Designing a minibinder against a tail fiber assembly protein

The site on this Enterobacteriaceae tail fiber assembly protein posed a mixed chemical problem. Aromatic and aliphatic side chains lay among lysines and glutamines on a helical surface, beside strands and loops of similarly varied character. A binder had to cover the greasy parts while accommodating the polar groups between them. All structures and outcomes here were computed, and none was measured in an assay.

Target sequence: MELKNVSCYSPDNMPYGHGVQYFKSEDGQDFYESLNLFTKKYTLCIEPDTGIIRSMAEDVSSLYPAGFTVVDVDELPDGVDISGDWLFEGEKIVPRIPTQGERVAKAKFKKAALMQQASTVIAPLQDAVDLDMATDAEKALLLSWKKYLRAA

Starting binder: EEVILPRGMQQSGKWEIYALTVDDDGRAYITLYNVDTEKYYIMEAVVRKDDEGKLRVLGYKLEEL

The 65-residue binder met the site mainly through four strands. Each variant was built on, and compared with, the best design so far, called the template. All swaps were in the binder.

1. V22A and D23N altered the first strand, where Val22 grazed the target's Phe109 and Asp23 rested against it. The pair was predicted to be advantageous and became the template. Both contacts persisted unchanged, offering no explanation, although a neutral amide may have suited the aromatic neighbor better than a carboxylate.

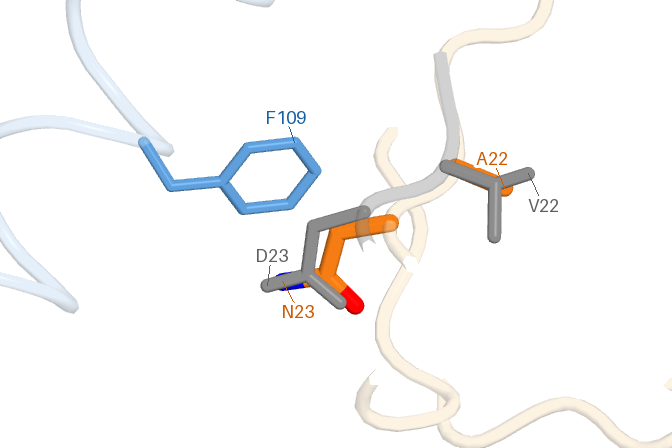
D23N and V22A near target Phe109, with old side chains in gray, new ones in orange and target residues in blue. Each close-up shows one of several predicted models, with close polar atoms joined by dashes; a bond that most other predictions lack is treated as absent in the text.

2. Y18F, A19T, R27Q and D51Y came together. Tyr18, Ala19 and Asp51 had touched the target's Leu141, Gln117 and Cys8, respectively, while Arg27 hydrogen-bonded to its Ser83 backbone near the like-charged Arg54 and Lys106. The set was predicted to be tolerated, with no real gain, and the template stayed. Thr19 bonded to target Gln117 as binder Thr21 stopped doing so. Gln27 removed the like-charge crowding but gave up the backbone bond, so gains and losses may have cancelled.

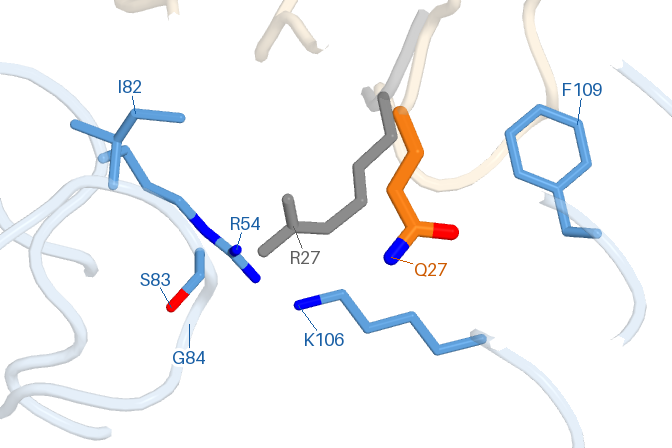
R27Q with target Arg54, Ser83, Lys106 and Phe109.

3. A22D, Y29W, I42V and E44K spanned three strands. Tyr29 had lain against target Phe109, Lys110, Ala113 and Leu114, Ile42 against Leu114, Trp145 and Tyr148, and Ala22 just beside Phe109. Glu44 had formed a salt bridge with target Lys106. Together the swaps were predicted to be severely damaging. No reliable binding arrangement emerged, perhaps because two hydrophobic contacts were resized while an attractive charge was reversed.

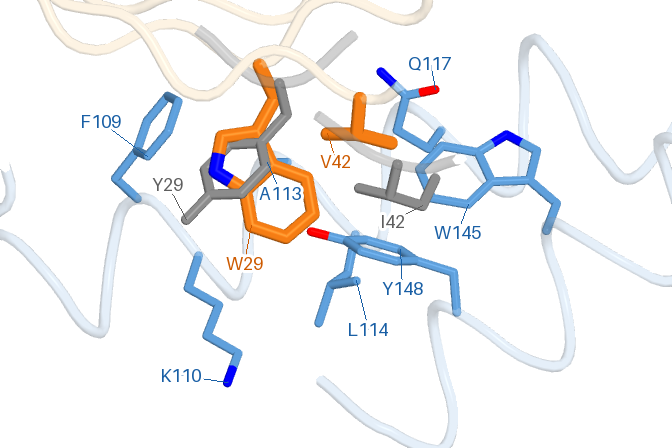
Y29W and I42V with target Phe109, Leu114, Trp145 and Tyr148.

4. T21S, R48D, K49E and Y60F were combined. Thr21 had touched target Phe109 and Ala113 and bonded to Gln117, Arg48 had leaned on Phe68, and Tyr60 had brushed Ile82. Lys49 had no regular partner. This variant was predicted to be damaging. The binder shifted, bringing Phe60 onto target Ser55 and Phe68, while Ser21 lost contact and binder Glu44 and Val46 left their partners. The two charge reversals may have driven the move.

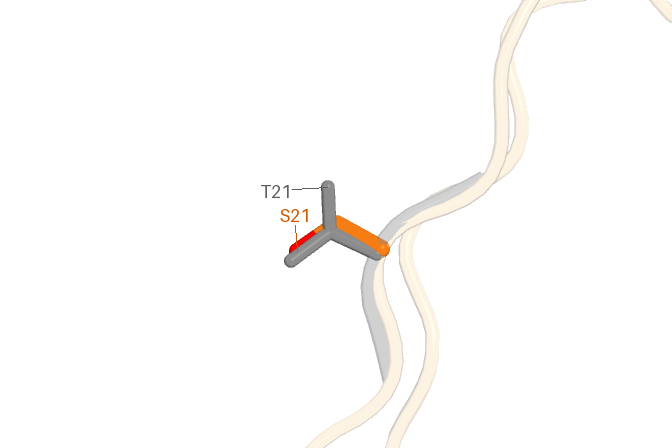
T21S, with the old binder laid onto the new pose and no target residue close enough to draw.

5. Y29K, V46L, G59D and L65F replaced Tyr29 on the target's helical surface, Val46 and Gly59 near its Arg54 and Ile82, and Leu65 against its Ser144, Trp145 and Tyr148. Severe damage was predicted, and the binder could not be placed with confidence. Lysine was plausibly a poor substitute for a ring beside target Lys110, but any of the swaps could have contributed.

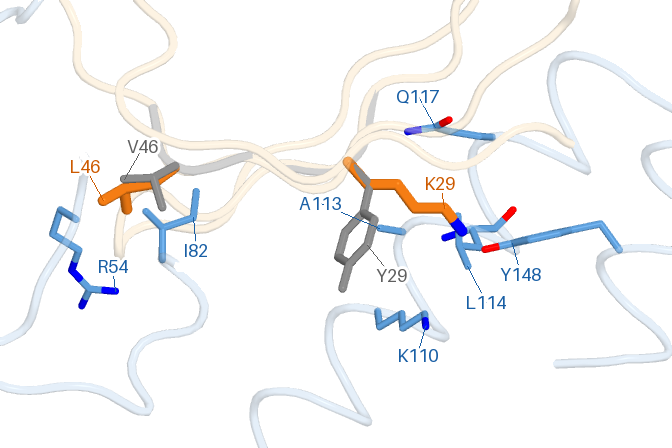
Y29K and V46L, laid onto the earlier design's pose, with target Arg54, Ile82, Lys110 and Leu114.

6. Y29R and D51A exchanged the ring beside target Phe109 and Leu114 and the loop aspartate touching target Cys8. This pair was predicted to be severely damaging, leaving the binding mode uncertain. Position 51 had already changed without net harm in variant 2, so suspicion fell on Arg29, which would put a positive charge on a largely nonpolar patch next to target Lys110.

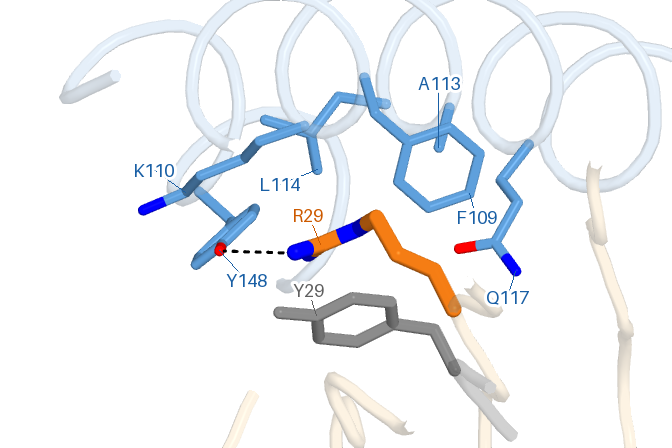
Y29R with target Phe109, Lys110, Ala113 and Leu114.

7. L20K, A22E, Y29N and L65Y involved two light contacts, Leu20 with target Gln117 and Ala22 with Phe109, and two broad ones, Tyr29 around Ala113 and Leu65 around Trp145. The combination was predicted to be highly damaging, with no dependable pose. A small, polar asparagine probably could not cover the surface that the tyrosine had, though its effect was not isolated.

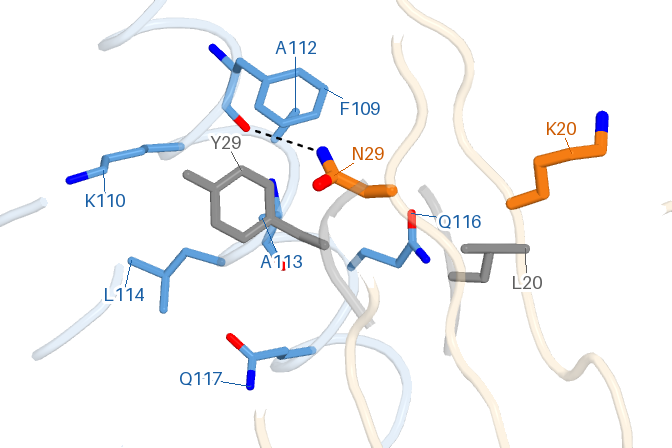
Y29N and L20K with target Phe109, Ala113, Leu114 and Gln117.

8. Y29F and I30Y removed the hydroxyl from the ring beside target Phe109 and enlarged a neighbor that only skimmed target Gln117. The result was predicted to be damaging. Phe29 kept the tyrosine's contacts, including the backbone-mediated bond to Gln117, and Tyr30 remained marginal. Farther off, binder Glu44 lost target Lys106 and binder Asp50 lost Tyr64. The local contacts did not reveal which swap was responsible.

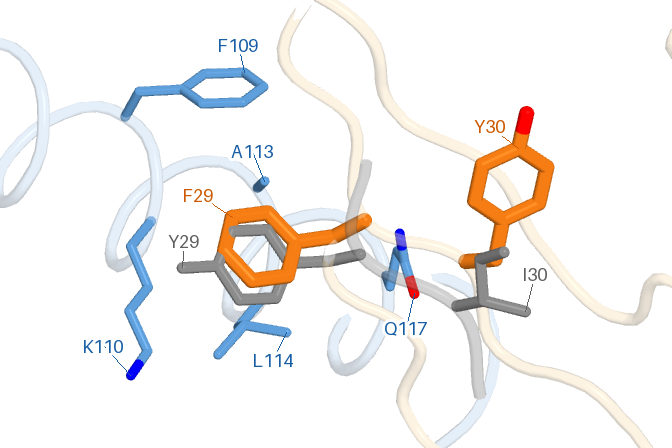
Y29F and I30Y with target Phe109, Lys110, Leu114 and Gln117.

9. T21S and N23D trimmed the threonine touching target Phe109, Ala113 and Gln117 and restored the original aspartate beside Phe109. These swaps were predicted to be tolerated, without displacing the template. Ser21 kept Ala113 and the Gln117 hydrogen bond but lost Phe109, which binder Arg27 now touched. The hydroxyl therefore seemed more important than the methyl, and the amide at 23 seemed dispensable in this setting.

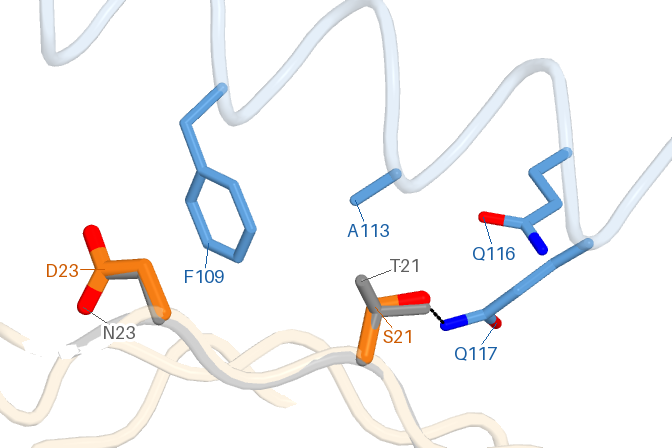
T21S and N23D with target Phe109, Ala113 and Gln117.

10. A28W and G59F put large rings where Ala28 had grazed target Phe109 and Gly59 had grazed Arg54 and Ile82. They were predicted to be severely damaging, and no convincing complex formed in the model. One or both positions probably lacked room, either against the target or within the binder's own fold.

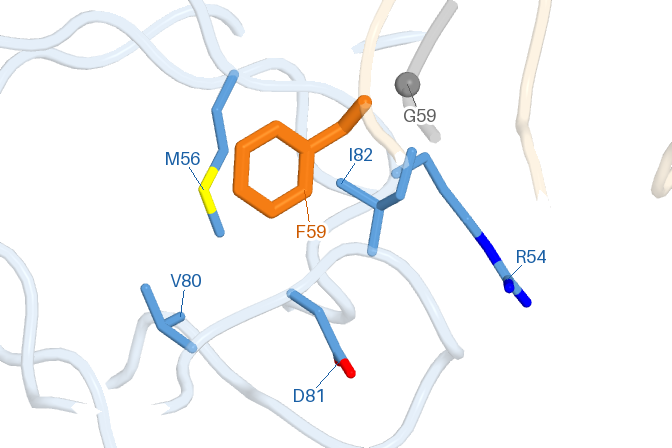
G59F with target Arg54, Asp81 and Ile82.

11. I30E, T31V, K49M and E63Y were tried next. Thr31 had bonded to target Gln117 and touched Trp145, Ile30 had skimmed Gln117, Glu63 had rested on Tyr148, and Lys49 had no lasting contact. Heavy damage was predicted, with the pose unresolved. Valine resembles threonine in shape but lacks its hydroxyl, which offered one explanation. A charge at position 30 might also have unsettled the strand.

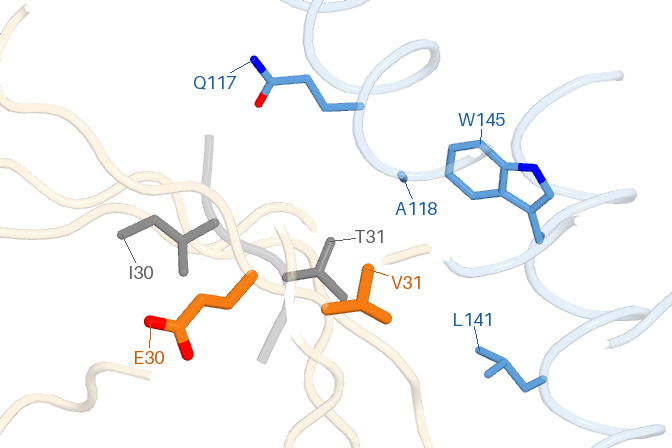
T31V and I30E with target Gln117, Leu141 and Trp145.

12. V46I, D51A, E52D and G59S changed Val46 and Gly59, both by target Arg54 and Ile82, along with Asp51 on target Cys8 and the unengaged Glu52. The set was predicted to be advantageous and became the new template. Ile46 kept both partners, while Ser59 bonded to the Arg54 backbone and settled against target Ser55 and Ile82. Binder Asp50 and Asp52 bonded to target Gln21, and the Ala51 backbone to Tyr64. These additions apparently outweighed the loss of binder Glu44's salt bridge, though no single swap could be credited.

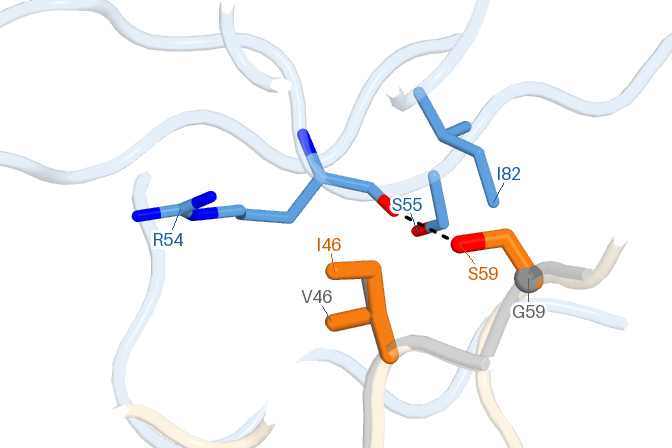
G59S and V46I with target Arg54, Ser55 and Ile82.

13. E44D and L65D shortened a glutamate now barely reaching target Lys106 and replaced the terminal leucine on target Ser144, Trp145 and Tyr148. The variant was predicted to be severely damaging. Asp44 only brushed target Ile82, Asp65 made glancing contacts, and binder Thr31 and Ile42 both lost Trp145. A carboxylate at the aromatic patch probably loosened the whole cluster, which a new salt bridge from binder Glu63 to target Lys110 did not offset.

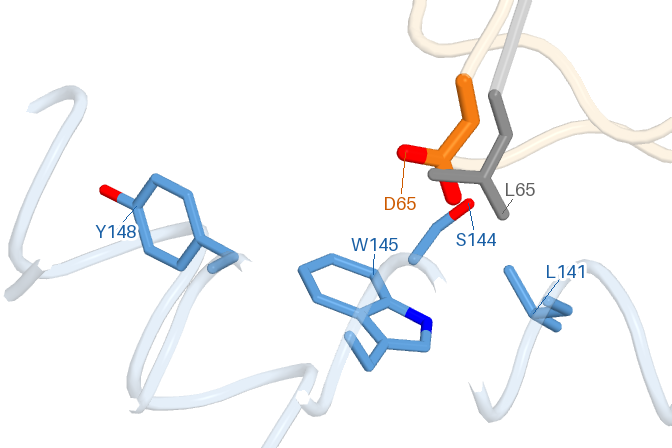
L65D with target Leu141, Ser144, Trp145 and Tyr148.

14. D50S and R56T shortened two residues lying on target Tyr64, of which Asp50 also bonded to Gln21. Both together were predicted to be highly damaging. Thr56 still reached Tyr64, but Ser50 had no steady partner. Binder Ile46 also lost target Arg54, and binder Arg48 lost its salt bridge to Glu47. Asp50 may have helped hold this edge of the sheet in place.

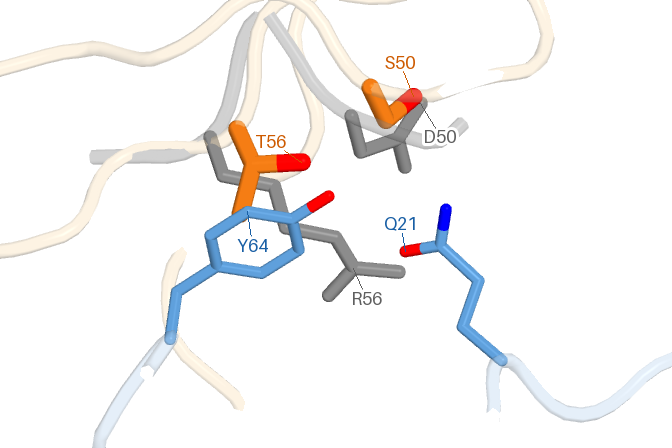
D50S and R56T with target Gln21 and Tyr64.

15. R7Y, A51Q, L58A and E63R replaced Arg7, then without a steady partner, Ala51 with its backbone bond to target Tyr64, Leu58 on Tyr64 and Phe68, and Glu63 on Tyr148. The prediction was for severe damage. Tyr7 and Arg63 made no lasting contact, Gln51 grazed target Cys8, and binder Ile46 lost both partners. Ala58 still met both rings, but its smaller surface may have supported that region less well.

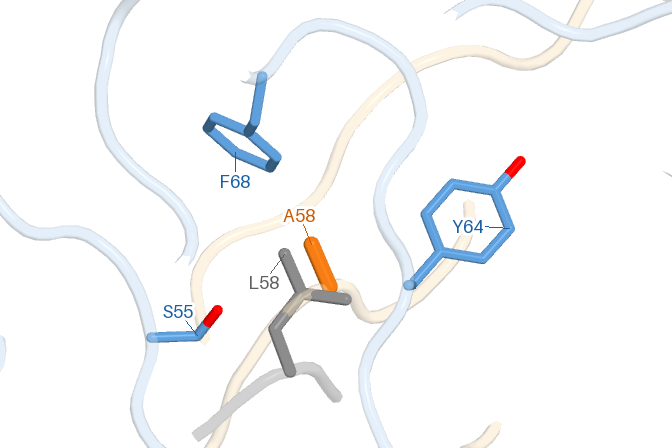
L58A with target Ser55, Tyr64 and Phe68.

16. I42Q and D52E altered the isoleucine among target Leu114, Trp145 and Tyr148 and lengthened the aspartate bonded to target Gln21. These swaps were predicted to be strongly damaging. Gln42 lost Trp145 and bonded to target Gln117, while binder Thr31 lost its own bond there. Glu52 made no steady contact, but earlier templates had carried it too, so a polar amide in the hydrophobic cluster was the likelier cause.

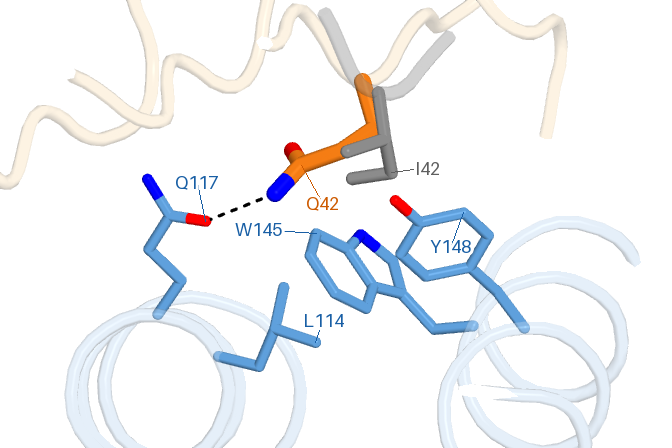
I42Q with target Leu114, Gln117, Trp145 and Tyr148.

17. E1Q, Q11E, M43S and A51Q changed three residues without steady target contacts, plus Ala51, whose backbone bonded to target Tyr64. This combination was predicted to be advantageous and was carried forward as the template. Gln51 lay against target Cys8 and Gln21, binder Arg7 engaged Ser61 and Ser62, and binder Glu44 regained Lys106. The other three swapped positions stayed off the interface. Since A51Q had also appeared in variant 15, any benefit from it apparently depended on context.

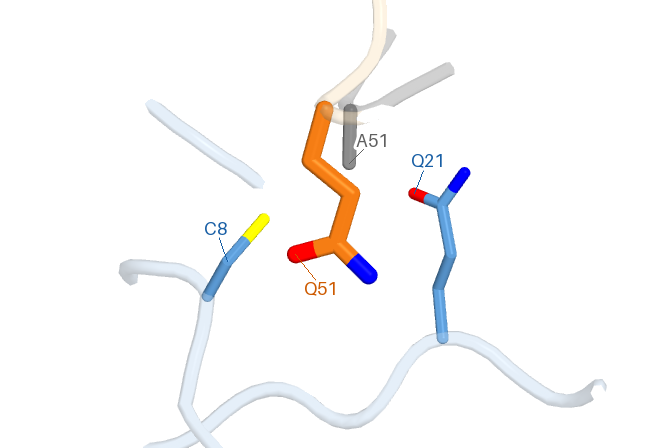
A51Q with target Cys8 and Gln21.

18. R27G, A28R, R56L and L58Y touched two regions. Arg27 had bonded to the target's Ile82 and Ser83 backbones and lain on Lys106 and Phe109, with Ala28 just reaching Phe109. Arg56 and Leu58 had covered target Tyr64, and Leu58 also Phe68. The swaps were predicted to be severely damaging, yielding no trustworthy pose. Glutamine had been accommodated at 27, but glycine offered no side chain and may have weakened the strand, and bulk at 28 was again suspect.

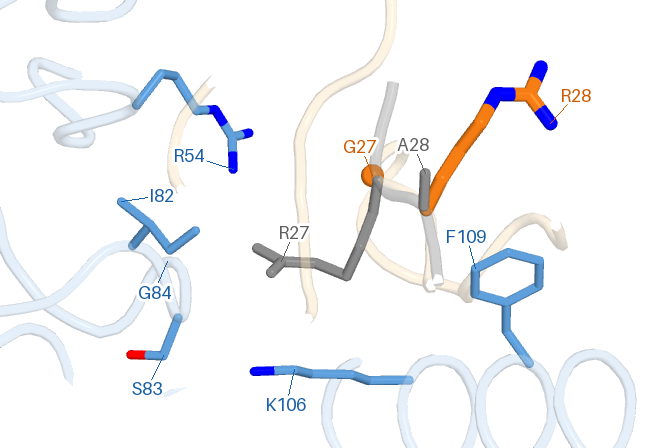
R27G and A28R, laid onto the earlier design's pose, with target Ile82, Ser83, Lys106 and Phe109.

19. L58Y and L65Y replaced the leucines on the target's Tyr64 and Phe68 and on its Ser144, Trp145 and Tyr148. Severe damage was predicted. Tyr58 kept both partners, but Tyr65 exchanged Tyr148 for Leu141. Binder Arg7 and Arg27 lost their bonds to target Ser61 and Ile82, respectively, suggesting that the larger rings had moved the binder out of its fit.

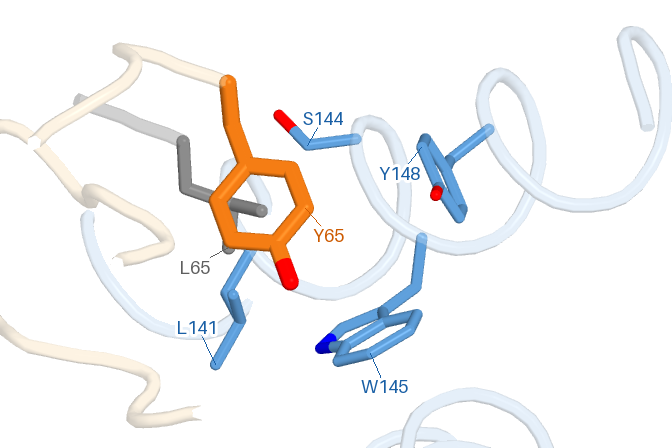
L65Y with target Leu141, Ser144, Trp145 and Tyr148.

Variant 17 was the best design overall, with a confidently modelled interface and a large predicted improvement over the start. It carried E1Q, Q11E, V22A, D23N, M43S, V46I, D51Q, E52D and G59S.

Final binder: QEVILPRGMQESGKWEIYALTANDDGRAYITLYNVDTEKYYISEAIVRKDQDGKLRVLSYKLEEL

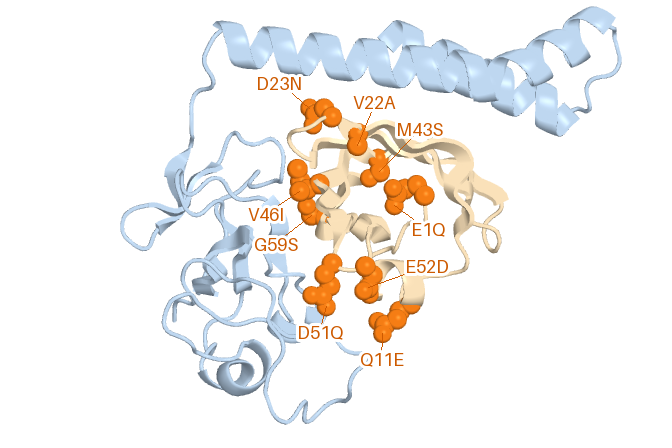
The final complex, with the target in pale blue, the binder in pale orange and side chains that differ from the start as orange spheres.

On the target's helical surface, the predictions favored binder Tyr29 against Phe109, Lys110 and Ala113, Ile42 among Leu114, Trp145 and Tyr148, and Leu65 against the same two aromatics. They also favored small hydroxyl side chains at binder positions 21 and 31 to bond with target Gln117. At the other end, the preferred binder had Ile46 and Ser59 by target Arg54 and Ile82, Leu58 on Tyr64 and Phe68, and Asp50 bonded to Gln21. Binder position 51 accepted several side chains, and the salt bridge from Glu44 to target Lys106 appeared useful but not essential.

The predictions argued against replacing Tyr29, putting polar groups at binder positions 42 or 65, adding bulk at 28 or 59, and exchanging the leucines at 58 and 65 for aromatic rings. Because swaps always came in groups, these preferences remained inferences. Overall, the modelled gains came from keeping the hydrophobic contacts intact and making modest changes around them.